# Side-chain swaps in a nanobody against a PilZ domain protein

The target was a PilZ domain-containing protein from Shewanellaceae: MPTTEKRRSTRIELDYLKVQLEWTDDNGLPRHQIVSCMDISQIGIRFECPFPFSLGSYVCITFNPGTDIAISVTGQVCRCATQALDTFHVALQINLEDAPQDFGEMN

The starting binder was a 115-residue nanobody: QVQLQESGGGLVQAGGSLRLSCAASGSISSLAQITWYRQAPGKQREWVATMISEYIMKYASSVEGRFTLSRDNAKNTVYLQMNSLKPEDTAVYYCNLVQRGQEYWGQGTQVTVSS

Predicted starting complex, target first:
Amino acid sequence: MPTTEKRRSTRIELDYLKVQLEWTDDNGLPRHQIVSCMDISQIGIRFECPFPFSLGSYVCITFNPGTDIAISVTGQVCRCATQALDTFHVALQINLEDAPQDFGEMN
Amino acid sequence: QVQLQESGGGLVQAGGSLRLSCAASGSISSLAQITWYRQAPGKQREWVATMISEYIMKYASSVEGRFTLSRDNAKNTVYLQMNSLKPEDTAVYYCNLVQRGQEYWGQGTQVTVSS
Repeated sequence: MPTTEKRRSTRIELDYLKVQLEWTDDNGLPRHQIVSCMDISQIGIRFECPFPFSLGSYVCITFNPGTDIAISVTGQVCRCATQALDTFHVALQINLEDAPQDFGEMN
Repeated sequence: QVQLQESGGGLVQAGGSLRLSCAASGSISSLAQITWYRQAPGKQREWVATMISEYIMKYASSVEGRFTLSRDNAKNTVYLQMNSLKPEDTAVYYCNLVQRGQEYWGQGTQVTVSS
């Protein structure tokens, strides 16, 4: 099986959007991490990261961190799926349609 | 490679409206970031508004409530609806697209608002 597809398929990596995550871990400590956002929909945001999140965790995602055009939204983890060793796809549930705030109705 | 073409600029009286278009020569990613900037003569380029995907939008305080972003995926086009225009909105407006690790700029379209 060709395990080198990642090295040759730059379209997949180029279609990622880098974002900053911020959250409070289970010990009450603030954490942050740059990850790849893979999907944005009306009800949620999905990203890839090297570690899992507990369902129900609140996570803040910042687009364009550290810039004048930074945009932050907050969501709650609704899915965490293992993809490979040290690779997890995490989905945040958010409602982008109804609110100027981070959370609203889920669709 | 994507090329961007802005259109819809022109001369308008204060209080009027214009809709700017930014048409892409190829598909716009579902994760695309589209930003409008503007530059008046002798001034630095100023951020106006950003749309990430088609769901997340942010506006500069000077235009919030008057300008609205939207996107037509079938036409690979992004729009900036500008209402209640003021003379201080006079500038060349530039469309910026970031997708798949690449950044693209349009050539700009002139907006002139007379009092």

The site had a polar patch around target D15 and D39, a hydrophobic stretch formed by I40, F63 and I71, and a loop carrying N64, D68 and I69. The binder's CDR1 lay by the polar patch and its CDR2 over the hydrophobic stretch. Residues are numbered sequentially along each chain, with no antibody scheme.

All structures here were computed, and every effect on binding is an estimate that no experiment has tested. Each candidate was built on the best design so far, the template, and compared with it.

## L31->Y and Q33->R

Swapping L31->Y and Q33->R likely made the binder far looser than the template. Binder L31 had rested against target Y16 and the run from C37 to I40, while Q33 hydrogen-bonded to target N64. The candidate had no reliable placement on the target. Either larger side chain may have crowded the interface, and both were dropped.

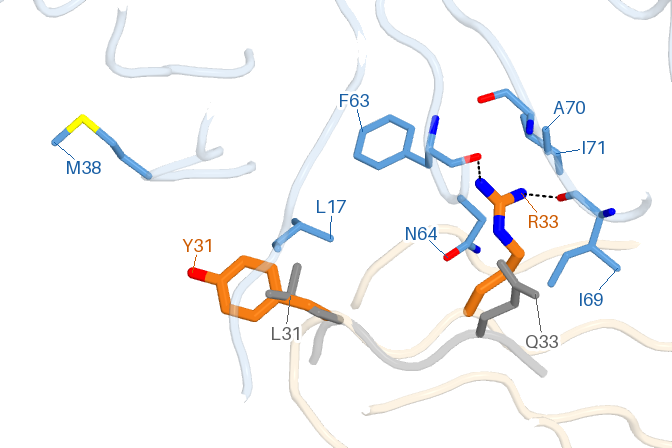
L31->Y and Q33->R near target M38, F63 and N64, with old side chains gray, new ones orange and target residues blue. Throughout, dashed lines are the polar contacts of just the one model drawn; the discussion ignores those that don't recur across predictions.

## L31->G and Y55->F

With L31->G and Y55->F, predicted binding weakened. Glycine gave up the leucine's packing and only grazed target E13 and L14. Binder F55 kept the tyrosine's partners, target I40, S41, Q42 and L96, and added I12 as the binder moved. Losing the leucine was the plausible cost, although the swaps were not separated. The template stayed.

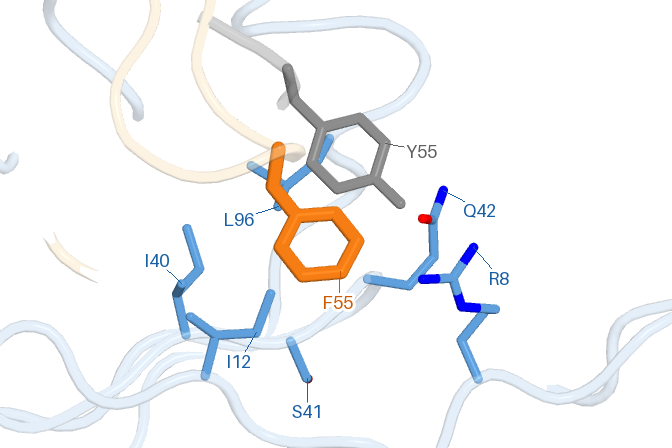
Y55->F beside target I12, I40, S41, Q42 and L96.

## T50->I and Y55->F

The candidate with T50->I and Y55->F was expected to bind more tightly than the template. The binder shifted, and its position 50 traded target I71 for I69, a good hydrophobic match for isoleucine. Binder F55 retained all the tyrosine's partners, suggesting that the hydroxyl was dispensable. Neither swap could take sole credit, and both entered the new template.

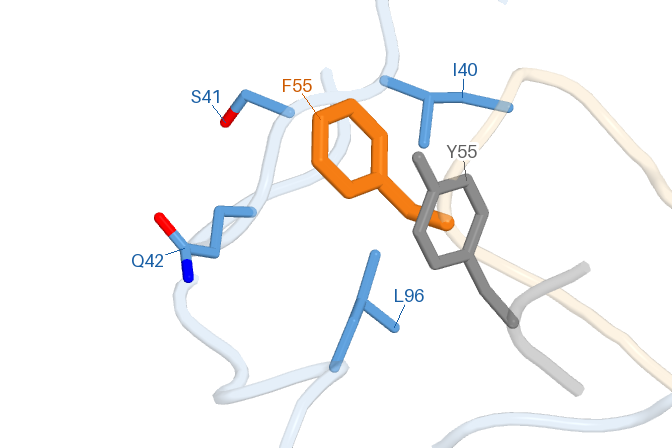
Y55->F beside target I40, S41, Q42 and L96.

## S29->T

S29->T likely left the binder neither tighter nor looser. In this template, binder S29 had no persistent contact. Threonine hydrogen-bonded to target D15 and packed against it, and binder S30 and L31 also bonded to D15 in the shifted pose. Exposed hydrogen bonds compete with water, which may explain why they added no clear benefit. The swap was set aside.

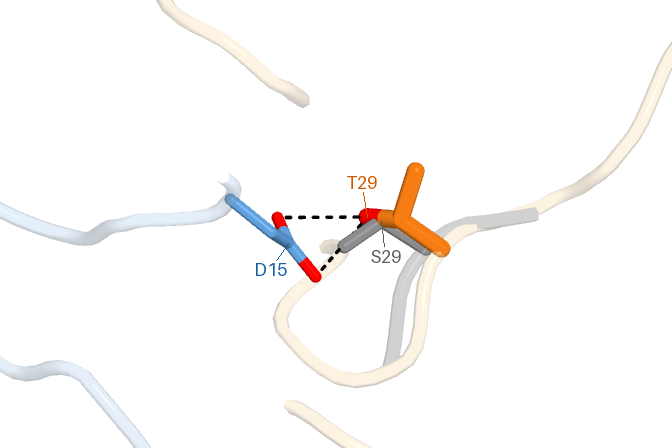
S29->T at target D15, with the old binder laid onto the new pose.

## I56->Y

With I56->Y, predicted binding improved. Binder I56 had touched target I40, F63, I71 and L96. Tyrosine kept the first three and reached I45 and V73 in place of L96, so the larger ring probably filled this hydrophobic surface better. The binder also resettled, bringing its K58 onto target I69 and the backbone of D68. This candidate became the template.

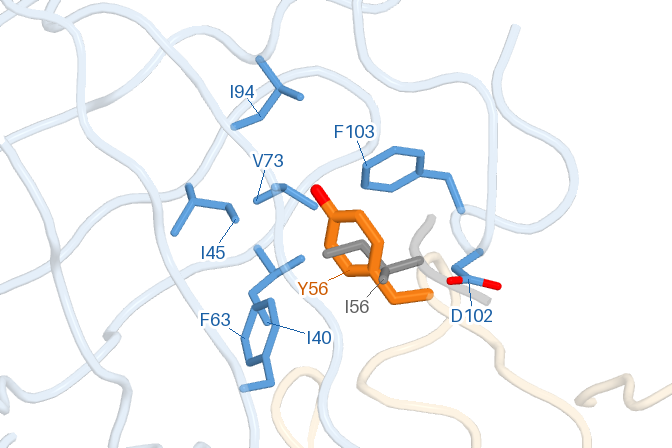
I56->Y among target I40, I45, F63 and V73.

## M57->L and K58->Y

The M57->L and K58->Y candidate was expected to bind less tightly than the template. Binder M57 had only brushed target I71, and leucine made no lasting contact. Binder K58 had hydrogen-bonded to the backbone of target D68 and A70 while packing on I69 and I71, but tyrosine kept only I71. The missing bonds probably mattered, since a lysine amine suits backbone carbonyls. Neither swap was kept.

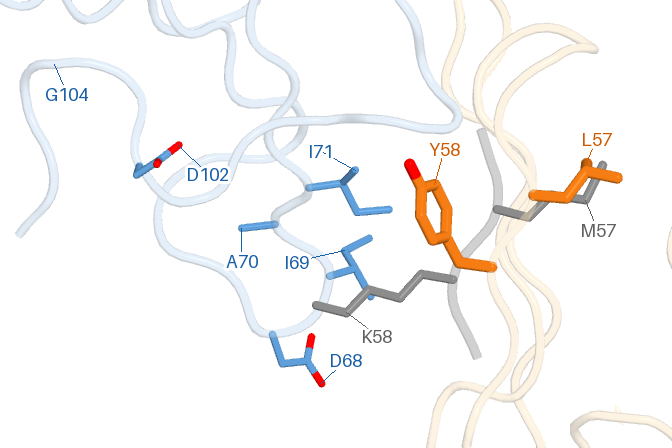
M57->L and K58->Y beside target D68, I69, A70 and I71.

## Y56->I and K58->W

Y56->I together with K58->W likely made the binder much looser than the template. Back at binder position 56, isoleucine reached only target F63 and L96. Tryptophan at 58, like tyrosine before it, touched target I71 without the lysine's backbone bonds. The candidate thus undid a favorable swap and lost a polar anchor, and both probably contributed. The template stood.

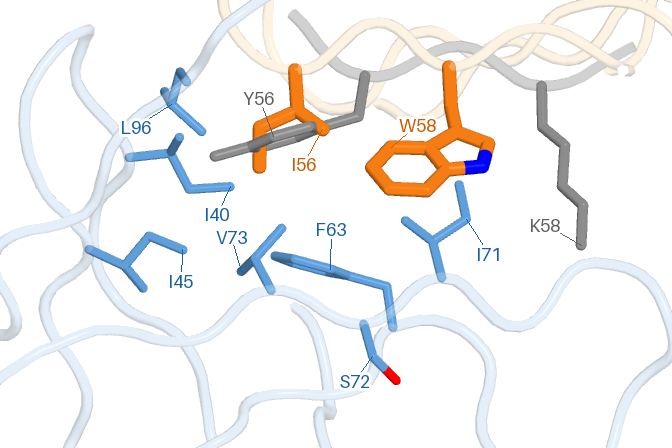
Y56->I and K58->W near target I40, F63, I71 and L96.

## S30->H

With S30->H, predicted binding held steady. Binder S30 had no regular partner, whereas the longer histidine reached target D39 and hydrogen-bonded to it. An imidazole is a natural partner for a carboxylate, but that bond alone was apparently too little, and the swap was not adopted.

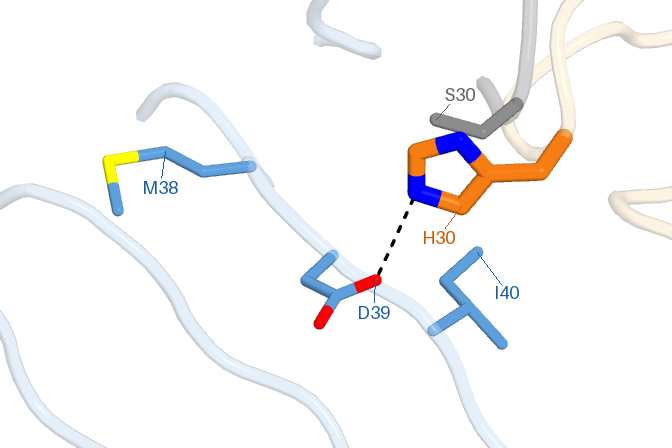
S30->H beside target M38, D39 and I40.

## S53->H

The S53->H candidate was expected to bind far less tightly than the template. Binder S53 had sat against target I40. Histidine kept that contact and even added a hydrogen bond to the I40 backbone, so the contacts did not explain the loss. Perhaps the ring strained a loop with little room to spare. Serine stayed.

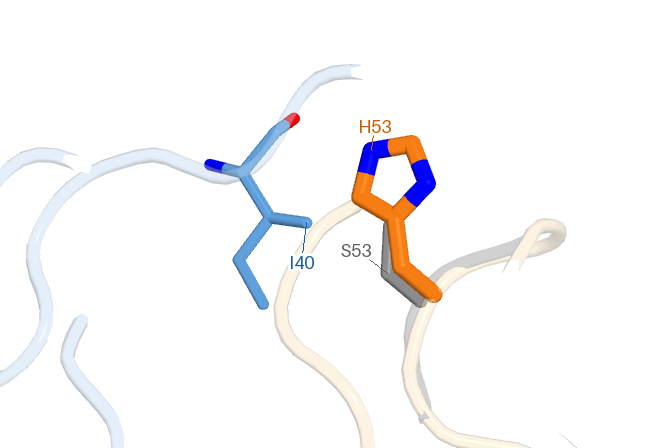
S53->H against target I40.

## I52->R and F55->M

Combining I52->R and F55->M likely made the binder far looser than the template. Binder I52 had leaned on target F63, and binder F55 on target I40, S41 and Q42. Afterward, no dependable pose emerged. A charge against a hydrophobic surface was one suspect, and trading a rigid ring for a flexible chain was another. Both swaps were discarded.

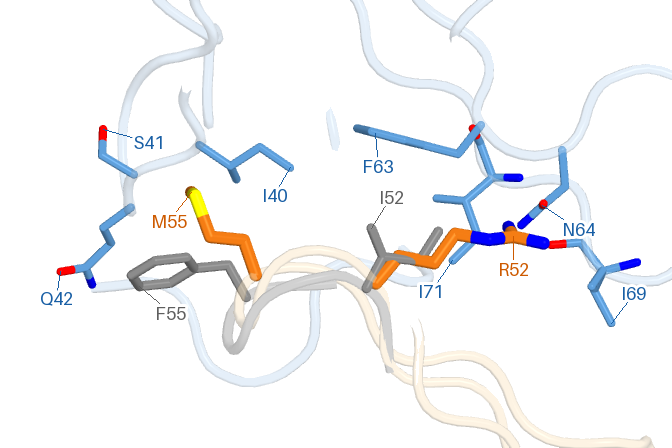
I52->R and F55->M near target I40, S41, Q42 and F63, with the candidate laid onto the earlier design's pose.

## S29->T on the Y56 template

With S29->T in this newer background, predicted binding was essentially unchanged. Here binder S29 already hydrogen-bonded to target D15. Threonine kept that bond and added packing, and binder S30 bonded to D15 too, but binder R100 lost its salt bridge to the same aspartate. Gains and losses may have canceled, and the template remained.

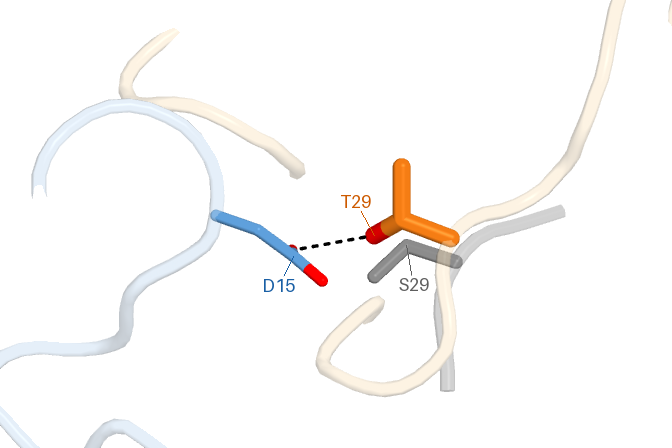
S29->T at target D15.

## S29->T and S30->H

The candidate pairing S29->T with S30->H was expected to bind more tightly than the template. Binder T29 added packing to the serine's hydrogen bond with target D15. Where binder S30 had been idle, H30 bonded to target D39 and the backbone of I40, and the backbones of binder H30 and L31 both bonded to D15.

Each swap alone had been neutral on this same template, so the gain needed the pair. Together they probably seated CDR1 to satisfy both aspartates at once. This became the new template.

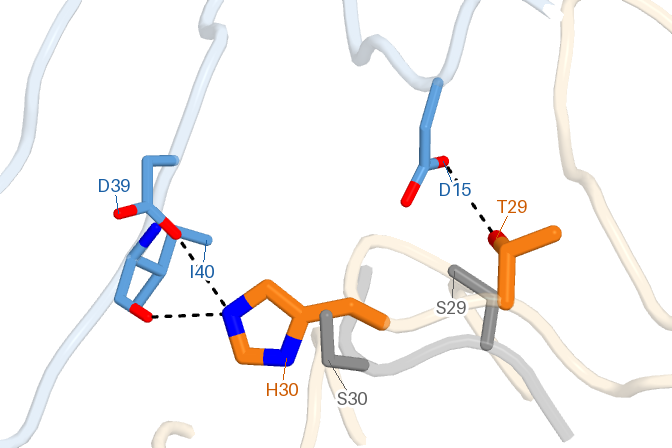
S29->T and S30->H with target D15, D39 and I40.

## S53->T

S53->T likely made the binder looser than the template. Both residues packed against target I40, so the contacts offered no explanation. Since histidine had also done poorly at binder position 53, even an extra methyl group may have been too much for that spot. Serine was retained.

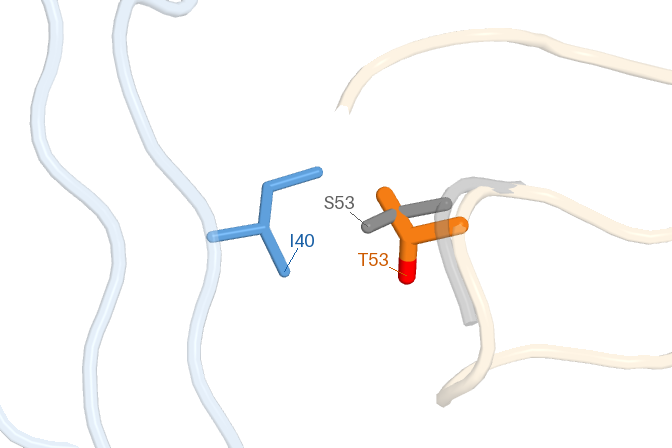
S53->T against target I40.

## G101->Q

With G101->Q, predicted binding stayed about level. Binder G101, in CDR3, had scarcely reached target Y16, while glutamine packed against it and hydrogen-bonded to its backbone. The cost of ordering a flexible side chain may have offset those contacts. The swap was not carried forward.

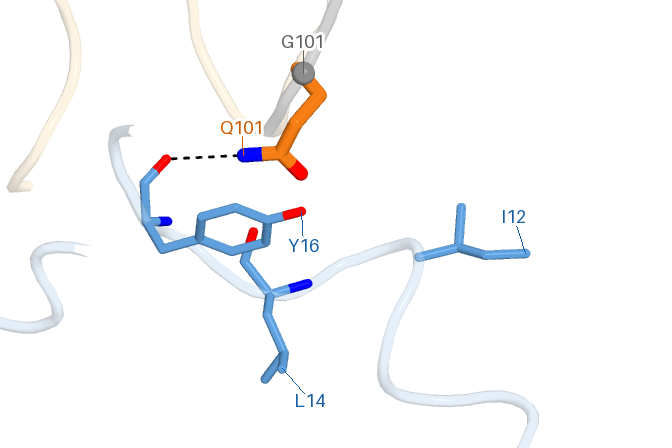
G101->Q near target I12, L14 and Y16.

## I52->N and G101->T

The I52->N and G101->T candidate was expected to bind much less tightly than the template. Binder I52 had packed on target F63 and I71, and binder G101 had only skimmed target Y16. No trustworthy pose remained. Position 101 had tolerated glutamine, so suspicion fell on the polar asparagine facing hydrophobic residues, although a branched threonine could also have distorted CDR3. Neither was kept.

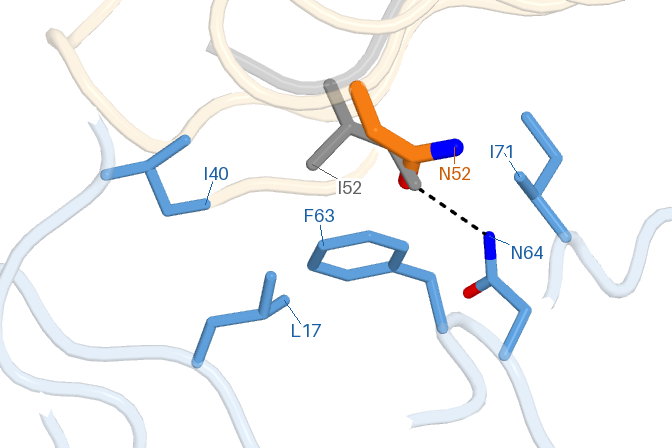
I52->N near target I40, F63, N64 and I71.

## T29->Q and I50->R

T29->Q with I50->R likely made the binder far looser than the template. Binder T29 had fitted closely against target D15, and binder I50 against target I69. This candidate could not be placed with confidence. Glutamine may have been too long for the first contact, or arginine too bulky and charged for the second. The template was unchanged.

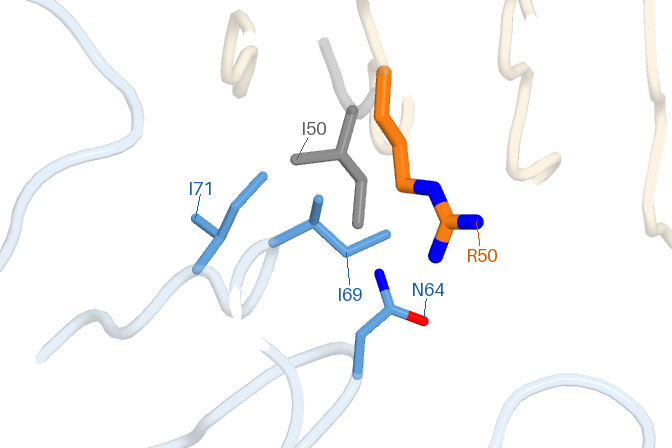
I50->R near target N64, I69 and I71.

## T29->S and H30->G

With T29->S and H30->G, predicted binding weakened sharply. Neither new residue held on to the target, so their predecessors' bonds to target D15, D39 and I40 disappeared. Binder L31 lost its hold on D15 as well. This supported the idea that CDR1 worked as a unit, and glycine's flexibility may have loosened it further. Both swaps were rejected.

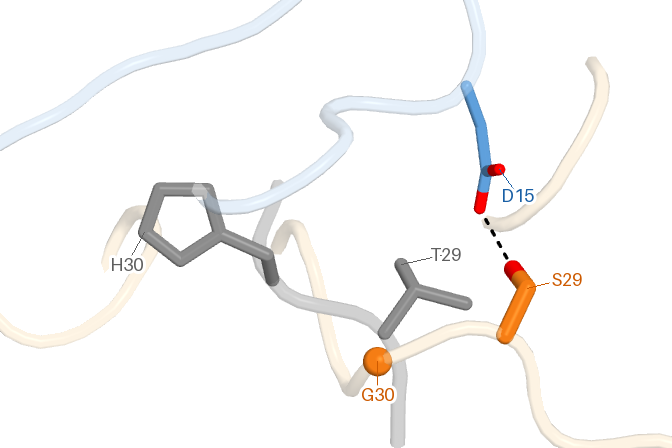
T29->S and H30->G near target D15, with the old binder laid onto the new pose.

## What this target wants from a binder

The best design carried S29->T, S30->H, T50->I, Y55->F and I56->Y. It had a confidently modeled interface and was predicted to bind far better than the starting nanobody.

Its sequence was: QVQLQESGGGLVQAGGSLRLSCAASGSITHLAQITWYRQAPGKQREWVAIMISEFYMKYASSVEGRFTLSRDNAKNTVYLQMNSLKPEDTAVYYCNLVQRGQEYWGQGTQVTVSS

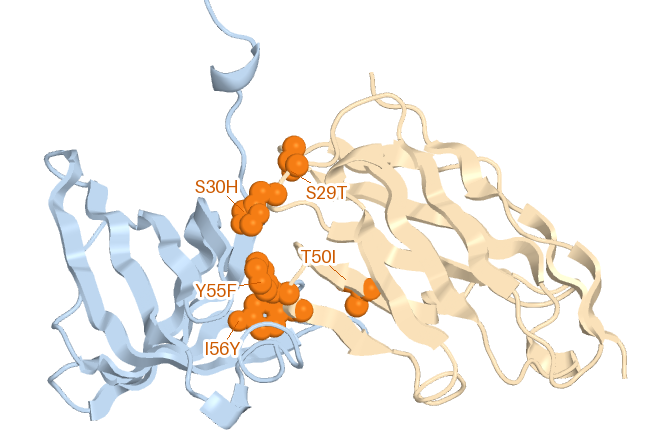
The whole final complex, with the target pale blue, the binder pale orange and side chains that differ from the start as orange spheres.

At the acidic patch, the predictions favored binder T29 and H30 together, hydrogen-bonding to target D15 and D39, with binder L31 packed alongside. Over the hydrophobic stretch, they favored a large aromatic at binder position 56, where tyrosine covered target I40, I45, F63 and V73. Around it sat nonpolar binder residues: I50 on target I69, I52 on F63 and I71, and F55 on I40 through Q42. Binder K58 gripped the backbone of target D68 and A70, supported by binder W47 on D68 and binder Q33 on N64.

The predictions disfavored enlarging binder S53. They also went against candidates with polar or charged replacements for I52, arginine at 50, aromatics at 58, or glycine at 30 or 31, though those swaps were only tried in pairs. An extra hydrogen bond was often not enough, and the favored designs combined fuller hydrophobic packing with polar contacts that seemed to reinforce one another.